# An antibody Fv against a HicB family antitoxin

The binder covered a mostly helical surface of a type II toxin-antitoxin system HicB family antitoxin from Mycobacteriaceae. The site ran from the N-terminal tail and a short helix, across a strand, to a longer helix. All structures and outcomes here were computed, and none was tested by experiment.

Target sequence: MKPEWKASEYSYHIRWSAAERGYVASVAEFPALKSPPKPTPHAAFDALTASVVARLRQLDEDGQPRPEALAQAG

Starting Fv: VH: QITLKESGPTLVKPTQTLTLTCTFSGFSDIYAIKSTSWIRQPPGKALEWLALILSENIKYNNPSLKSRLTVTKDTSKNQVVLTMTNMDPVDTATYYCARGVRKPYFQYWGQGTLVTVSS VL: DIQMTQSPSSLSTSVGDRVTITCRASQGISDDLAWYQQKPGKAPKLLIYEASSLQSGVASRFSGSGSGTDFTFTISSLQPEDVATYFCQQIYDYPLTFGQGTKLEIK

A model of the two together, with the target as the first chain:
Amino acid sequence: MKPEWKASEYSYHIRWSAAERGYVASVAEFPALKSPPKPTPHAAFDALTASVVARLRQLDEDGQPRPEALAQAG
Amino acid sequence: QITLKESGPTLVKPTQTLTLTCTFSGFSDIYAIKSTSWIRQPPGKALEWLALILSENIKYNNPSLKSRLTVTKDTSKNQVVLTMTNMDPVDTATYYCARGVRKPYFQYWGQGTLVTVSS
Amino acid sequence: DIQMTQSPSSLSTSVGDRVTITCRASQGISDDLAWYQQKPGKAPKLLIYEASSLQSGVASRFSGSGSGTDFTFTISSLQPEDVATYFCQQIYDYPLTFGQGTKLEIK
């Protein structure tokens, strides 16, 4: 499965951060990843998905397993 | 309701650059990754996939046309733009933008725009 | 590039008949296949995704099966409104590619 399609299976959350004055996206399956603050929720989500895809490619290159998608267990 | 609409010139001369804009609306789920593709169909012929974009950092061009194609996305305008250089009469086709929600199973299509390349 | 070859290229049959169209991939593509319907002057319409999953709002007379290289699209009982061209598409690898199409007509 292409990394960009696997990334679509993960559980994303976007919040407004008053401290950072922007929207910050996070993903349950990669707890250490978050987007930089962005002026819109869409920009935060796009930045995060680019980071998730990059991380999946790194895991593949390193021969390490990808996280299972939590929302797809049903 | 999600809608897509292609806009741009309908007649271009050989060697000119074609620029087409896909404008989309009715976006309801910001958590879904959405791929947007450009696809063309010469009259009476098969569909040909041209390019796909999810974000400025995740995009692909058809290798047979890769040096001629540029695709960009402007989320603030709800637009995806295709630029195709050095147009030739064989590029005469109906050009579609199409969108899949996650994978590029194209659930949503624009109406298409016929681009004729002729001197 | 993954070549998608459809058979037959055209088909003429009667209302109520069972219609079968096949699509062969030049290499294994798992179940990463879609079927589309296209009527003259219109954009394609997605009918089947993931080889066998019926798209929401699509009539149950349409079905798909297969995996790997050989795929089948079936209309269980042809209706007059099913006159169209039908395409398969793979999403397994880039470039995304379509079959050449099957033109379906009613006798």
């Amino acid at each position: 499965m292409k990394p960009e399609w696997k990334a679509s299976e993960y559980s994303y959350h976007i919040r407004w951060s008053a401290a950072e004055r922007g929207y910050v996206a996070s993903v349950a399956e990669f707890p250490a990843l978050k987007s930089p603050p962005k002026p819109t929720p869409h920009a935060a989500f796009d930045a995060l998905t680019a980071s998730v895809v990059a991380r999946l490619r790194q895991l593949d290159e390193d021969g390490q397993p990808r996280p299972e998608a939590l929302a797809q267990a049903g | 309701q999600i809608t897509l609409k292609e806009s741009g010139p309908t007649l271009v001369k050989p060697t000119q650059t074609l620029t087409l804009t896909c404008t989309f609306s009715g976006f309801s789920d910001i958590y879904a990754i959405k791929s947007t593709s450009w696809i063309r169909q010469p009259p009476g012929k098969a569909l040909e996939w041209l390019a796909l974009i999810l974000s400025e950092n995740i995009k692909y061009n058809n290798p047979s046309l890769k040096s001629r194609l540029t695709v960009t996305k402007d989320t603030s305008k709800n637009q995806v733009v295709l630029t195709m250089t050095n147009m030739d009469p064989v590029d005469t086709a109906t050009y579609y933008c199409a969108r899949g929600v996650r994978k590029p199973y194209f659930q949503y299509w624009g109406q298409g725009t016929l681009v004729t390349v002729s001197s | 590039d993954i070549q998608m070859t459809q058979s037959p290229s055209s088909l003429s049959t009667s209302v109520g008949d069972r219609v079968t169209i096949t699509c062969r991939a030049s290499q294994g593509i798992s179940d990463d296949l879609a079927w589309y319907q296209q009527k003259p002057g219109k954009a394609p319409k997605l009918l089947i995704y993931e080889a066998s999953s019926l798209q929401s709002g699509v009539a149950s007379r349409f079905s798909g099966s297969g995996s790997g290289t050989d795929f089948t699209f079936t209309i269980s009982s042809l209706q007059p409104e099913d006159v169209a061209t039908y395409f398969c598409q793979q999403i397994y690898d880039y470039p995304l590619t379509f079959g050449q199409g099957t033109k379906l007509e009613i006798k």

Numbering is sequential along each chain and follows no antibody scheme. Binder residues carry VH or VL, and residues without a chain label are the target's. Each round applied one or more swaps to the working design, the best variant up to that point.

## The strand and the short helix

Round 1 combined VH I30V, VH Y31I, VH K103I and VL Y92R. In the prediction, these swaps rendered the binder less sticky toward the target, and the starting Fv remained the working design.

In CDR-H1, VH I30 had rested against I14 and H42, while VH Y31 lay along the strand at Y12, H13 and I14. VH K103 had met W5, and VL Y92 had grazed K2. The variant could not be placed reliably. Smaller side chains may have covered the strand less well, but no single swap could be blamed.

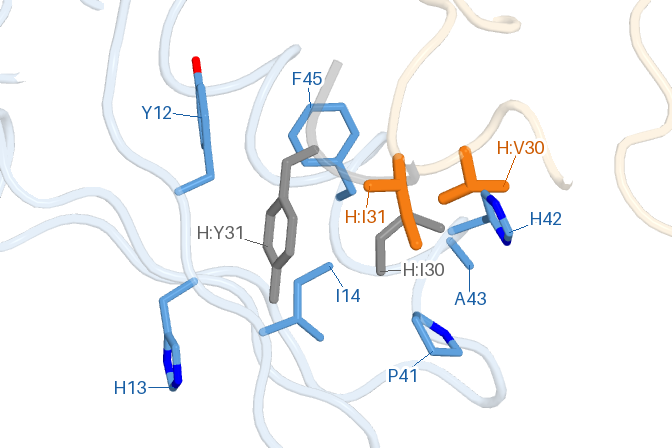
VH Y31I and VH I30V overlaid on the earlier pose near Y12, H13, I14 and H42, with old side chains gray, new ones orange and target residues blue. Each close-up shows one of several predicted models, with close polar atoms joined by dashes; the text follows the consensus of the predictions, so the two can differ.

Round 2 tried VH S35Y in CDR-H1. Of the two, the working design and this variant, the better predicted binder was the variant, by a wide margin. The swap was carried forward.

The serine had sat against W5, whereas the tyrosine leaned on E4. VH Y31 gained a hydrogen bond to the I14 backbone, VH L54 shifted from W5 to E4, and VH I58 reached A50. VH L52 lost W5, and VL D93 lost its salt bridge to K2. The larger ring probably filled space beside the short helix and reseated the neighboring loops enough to outweigh those losses.

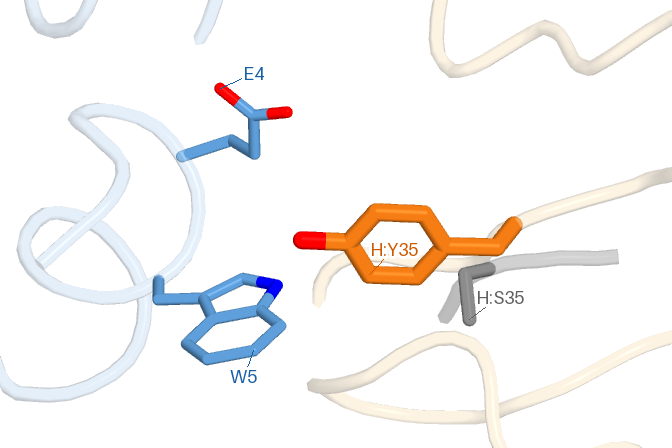
VH S35Y beside target E4 and W5.

## The long helix and its neighbors

Round 3 made VH I58F in CDR-H2. With this swap, the binder was expected to bind less avidly, so the isoleucine stayed.

It had touched A50 and V53 on the long helix. The phenylalanine lay farther along, against V53 and R57, and VH Y60 lost its hydrogen bond to E4. Both side chains were hydrophobic, so the cost likely came from shape, with the ring disturbing the nearby tyrosine.

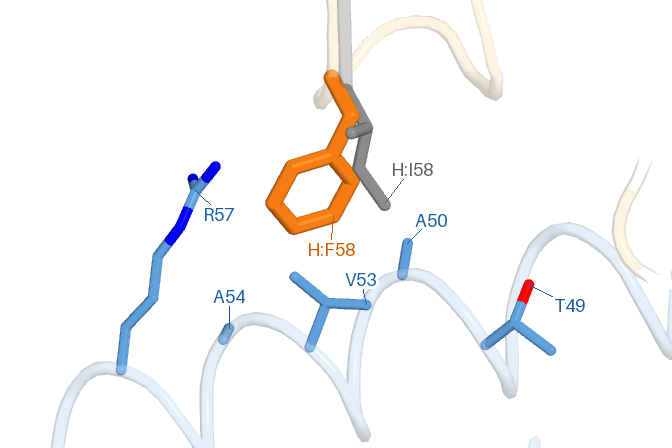
VH I58F with target A50, V53 and R57.

Round 4 brought together VH Y31V, VH I33Y, VH K103M and VL D32I. Our model estimated that they greatly diminished binding, and none was kept.

VH V31 held only I14, giving up Y12 and H13. VH Y33 retained the isoleucine's contacts with A7, S8, F45 and T49 and added a hydrogen bond to the E4 backbone. VH M103 stayed on W5, but VL I32 lost the aspartate's contact there. Elsewhere, gains such as VH N57 against A50 came with losses such as VH I30 leaving I14. Thinner coverage of the strand was one plausible cause.

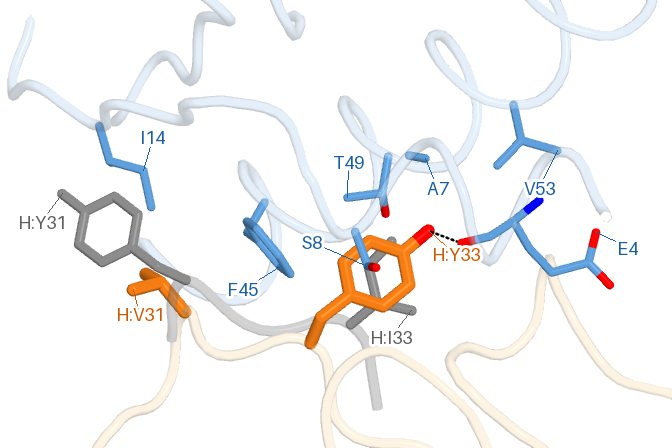
VH I33Y and VH Y31V among target E4, A7, S8, I14, F45 and T49.

## The N-terminal tail and the short helix

Round 5 introduced VH S28P, VH Y35V, VH R102L and VL D93E. Together they made the modelled binder far less sticky, and the working design stood.

VH Y35 had pressed against E4, and VH R102 had contacted S8, also hydrogen bonding to it through its own backbone. VH S28 and VL D93 had only brushed H42 and K2, respectively. No dependable complex emerged. Given round 2, removing the tyrosine was a reasonable suspect, though proline could also have altered the CDR-H1 backbone.

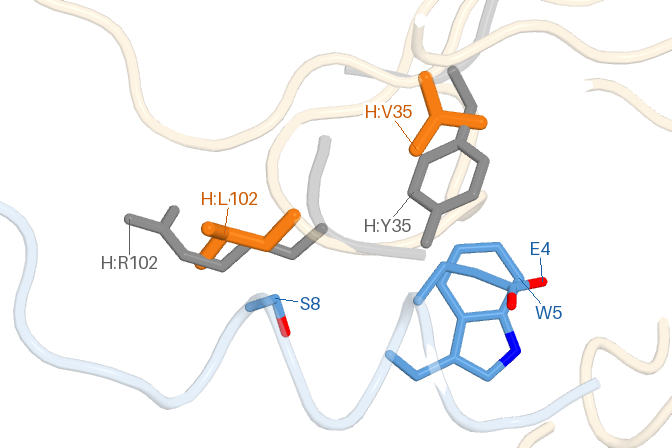
VH R102L and VH Y35V with target E4, W5 and S8.

Round 6 tested VL D32E alone, in CDR-L1. Between this variant and the working design, the prediction favored the working design, which was retained.

The aspartate had lain against W5, while the longer glutamate only skimmed M1 and W5. Backbone hydrogen bonds from VL I91 and VL Y92 to K2 disappeared, as did the bond from VH T75 to D46, although VL I91 and VH Y35 found new contacts with W5. With the charge unchanged, the extra length presumably unsettled the fit around the tail.

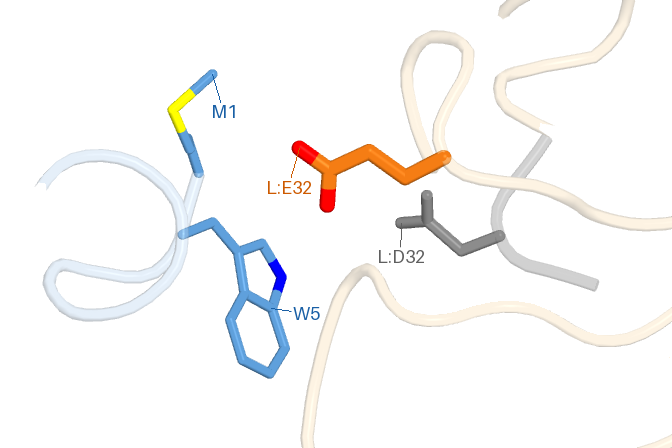
VL D32E near target M1 and W5.

## CDR-H2 and the VL edge

Round 7 paired VH S55G with VL D93E. With these swaps, the binder was predicted to bind more avidly, and both joined the working design.

Neither position made more than glancing contact before or after, VH 55 near D46 and VL 93 near K2. The neighboring VH E56, however, gained a salt bridge to K38 and settled against D46 and A47. Meanwhile, VH I30 lost I14, and VH I33 lost A7 and S8. Glycine may have let CDR-H2 bend closer to the long helix, but its effect was not separated from the VL swap.

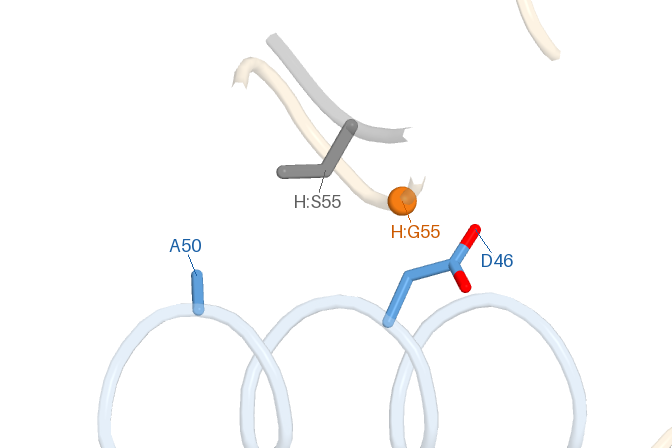
VH S55G beside target D46 and A50.

Round 8 applied VH L54I, VH K103S, VL D32E and VL Y92K. Our model estimated that the set boosted binding, and it was carried forward whole.

VH I54 stayed against E4. The other swaps loosened contacts: VH S103 left W5 and just brushed S8, VL E32 grazed M1 and W5, and VL K92 lacked the earlier backbone hydrogen bond to K2. Elsewhere, VH I30 recovered I14, VH I33 recovered A7, and VH Y35 gained a hydrogen bond to the E4 backbone. VH Y31 lost its bond to I14, and VH E56 its bridge to K38.

Better seating of CDR-H1 might have accounted for the gain, but the contacts were mixed. VL D32E alone had been unfavorable, so it either behaved differently here or was offset by its companions.

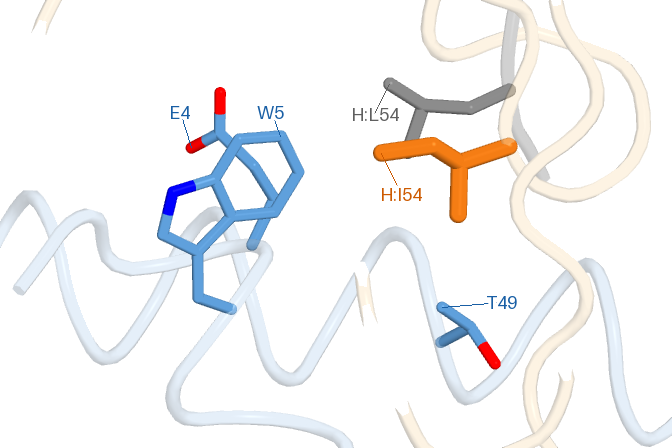
VH L54I with target E4, W5 and T49.

## Across the helices and the strand

Round 9 combined VH K34Y, VH Y60F, VH R102G and VL K92F. By the computed estimate, they rendered the binder much less sticky, and they were dropped.

VH Y60 had linked the two helices by hydrogen bonding to E4 and R57. VH K34 had no consistent target contact, and VH R102 and VL K92 had only marginal ones. The variant's position on the target was uncertain. Phenylalanine lacked the hydroxyl needed for that link, which offered one explanation, and glycine might also have loosened CDR-H3.

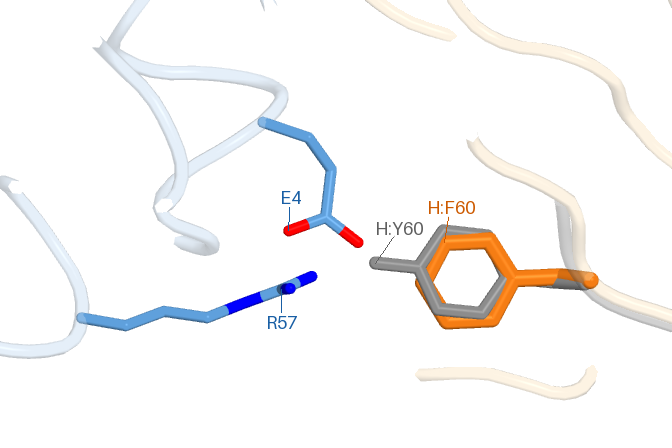
VH Y60F overlaid on the earlier pose, with target E4 and R57.

Round 10 made VH I30Q and VH Y31D. Of the variant and the working design, the better predicted binder was by far the working design, which stayed.

VH I30 had touched I14, and VH Y31 had spanned Y12 through I14. The replacements yielded no trustworthy arrangement. A polar amide and a short carboxylate, both costly to remove from water, were probably poor partners for this largely aromatic and aliphatic stretch.

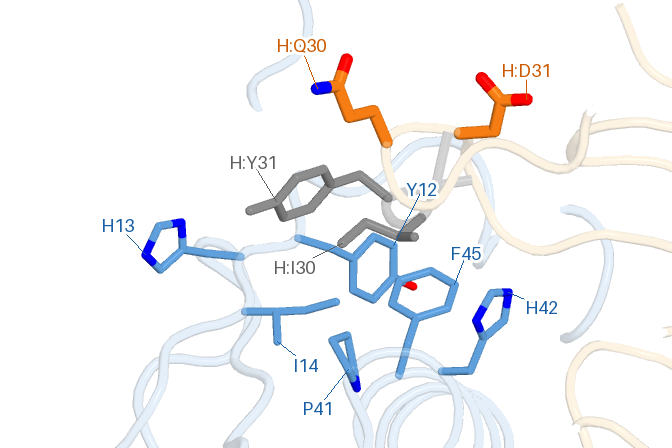
VH I30Q and VH Y31D overlaid on the earlier pose near target Y12, H13, I14 and H42.

Round 11 tried VH Y35H, VH G55H, VL E32I and VL Y94Q. With them, the binder was expected to bind far less avidly, and the set was discarded.

VH Y35 had nestled against E4, W5 and S8, hydrogen bonding to S8 and the E4 backbone. VL Y94 had covered K2, E4 and W5 and also bonded to E4. The other two positions had been peripheral. The model could not settle on a placement, but replacing both tyrosines plausibly removed much of the grip on the short helix.

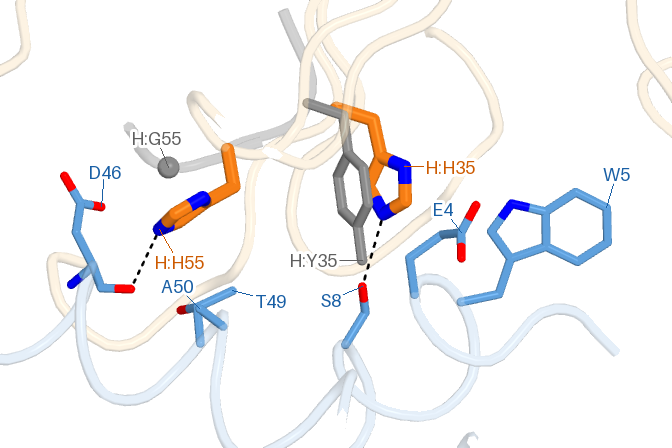
VH Y35H and VH G55H with target E4, W5, S8 and D46.

Round 12 introduced VH I30L, VH I33T, VH Y35L and VH Y60K. Our model estimated that they sharply diminished binding, so the working design was unchanged.

The Fv took a different pose. VH L30 left I14 and made a backbone hydrogen bond to S8. Where VH I33 had fitted among A7, Y12, F45 and T49, threonine merely skimmed S8 and F45. VH L35 left the short helix and grazed H42, while VH K60 exchanged E4 and R57 for Y23 and P41. Too many anchoring side chains had apparently changed for the original orientation to hold.

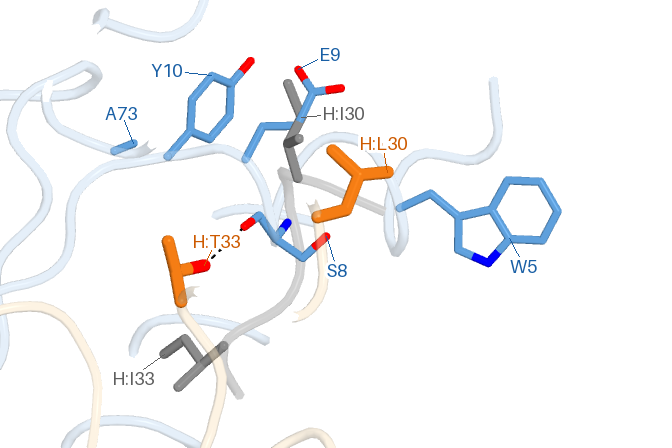
VH I33T and VH I30L, with the old binder overlaid on the new pose near target W5, S8, E9 and Y10.

## The surface around target D46

Round 13 tested VH E56R alone. It left the modelled binder far less sticky, and the glutamate was kept.

By then VH E56 made only slight contact with D46, and the arginine variant had no reliable placement. A positive charge near an aspartate might have seemed attractive, so the contacts did not explain this result.

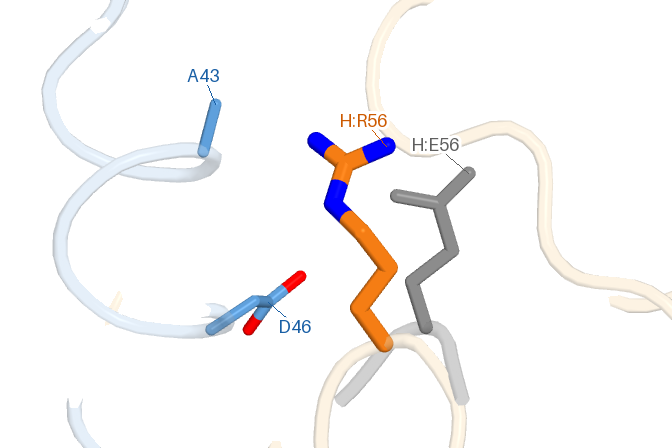
VH E56R overlaid on the earlier pose beside target A43 and D46.

Round 14 paired VH G55K with VL Y94F. Between the two designs, the prediction strongly preferred the working design, and neither swap was adopted.

VH K55 formed a salt bridge with D46 and a hydrogen bond to T49, well beyond the glycine's faint touch. However, framework residue VH K73 lost its own bridge to D46. VL F94 kept K2 and W5 but lost E4, including the hydrogen bond. The lysine may simply have displaced an existing partner, leaving the missing hydroxyl uncompensated.

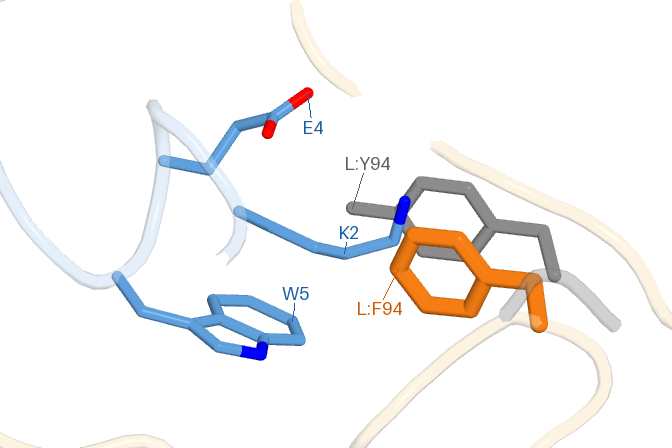
VL Y94F with target K2, E4 and W5.

## The hydrophobic residues of CDR-H2 and CDR-H1

Round 15 made VH I58F and VH Y60R. With this pair, the binder was predicted to bind much less avidly, and it was set aside.

VH I58 had rested on V53, beside the link from VH Y60 to E4 and R57. The new contacts could not be determined. The phenylalanine had already been unfavorable alone, and arginine might have added repulsion from R57.

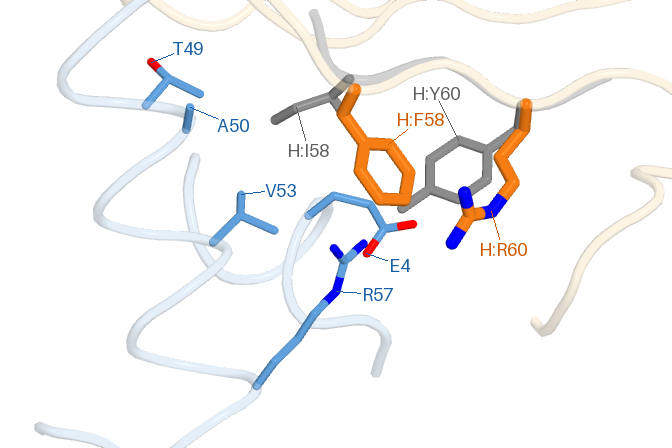
VH I58F and VH Y60R overlaid on the earlier pose near target E4, V53 and R57.

Round 16 combined VH I30V and VH I58T. Our model estimated a large drop in binding, and both isoleucines stayed.

They had contacted I14 and V53, respectively, and the variant gave no convincing complex. Each swap shortened a side chain, and threonine added polarity. Hydrophobic contact may therefore have weakened at the strand and the long helix together.

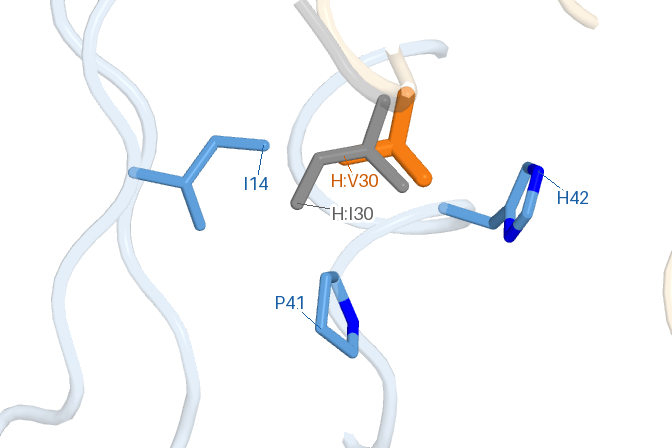
VH I30V overlaid on the earlier pose with target I14, P41 and H42.

Round 17 applied VH L52I and VH I54L. In the prediction, they rendered the binder less sticky, and neither was kept.

VH 52 touched W5 with either side chain, but VH L54 scarcely reached E4, where the isoleucine had sat firmly. Since these residues were isomers, branching probably mattered, although the pairing left open which position was responsible.

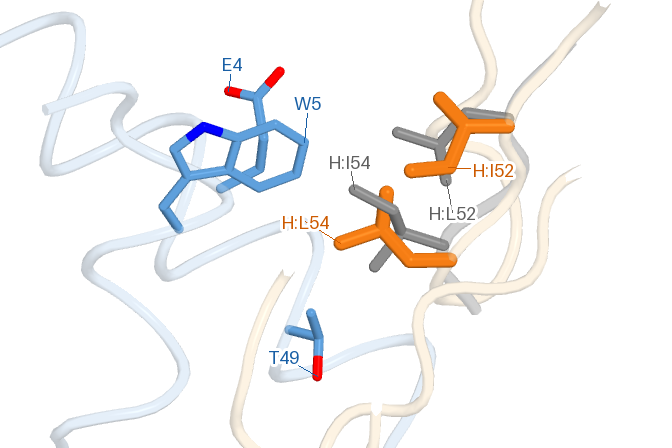
VH I54L and VH L52I beside target E4, W5 and T49.

## The whole interface

The round 8 variant ranked best overall, with a confidently modelled interface and far better predicted binding than the start. It carried VH S35Y, VH L54I, VH S55G, VH K103S, VL D32E, VL Y92K and VL D93E.

Final Fv: VH: QITLKESGPTLVKPTQTLTLTCTFSGFSDIYAIKYTSWIRQPPGKALEWLALIIGENIKYNNPSLKSRLTVTKDTSKNQVVLTMTNMDPVDTATYYCARGVRSPYFQYWGQGTLVTVSS VL: DIQMTQSPSSLSTSVGDRVTITCRASQGISDELAWYQQKPGKAPKLLIYEASSLQSGVASRFSGSGSGTDFTFTISSLQPEDVATYFCQQIKEYPLTFGQGTKLEIK

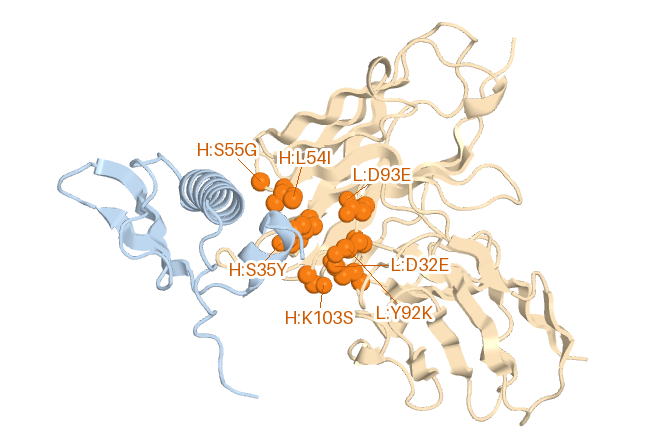
The final complex, with the target pale blue, the binder pale orange and side chains that differ from the start as orange spheres.

The predictions favored tyrosines around target E4, offering both a ring and a hydroxyl: VH Y35 against the short helix, VH Y60 reaching across to R57, and VL Y94 beside K2 and W5. The evidence was clearest for VH Y35, which was introduced alone. VH L52, VH P104 and VL I91 gave W5 nonpolar company, and VH K73 supplied a positive partner for D46.

They also favored an aromatic at VH 31 along the strand and isoleucines at VH 30, VH 33, VH 54 and VH 58, with glycine at VH 55, though most of these preferences came from grouped swaps. Single swaps argued against phenylalanine at VH 58, arginine at VH 56 and, on its own, glutamate at VL 32. Grouped swaps suggested avoiding smaller or more polar side chains against the strand, and any loss of the tyrosine hydroxyls around E4.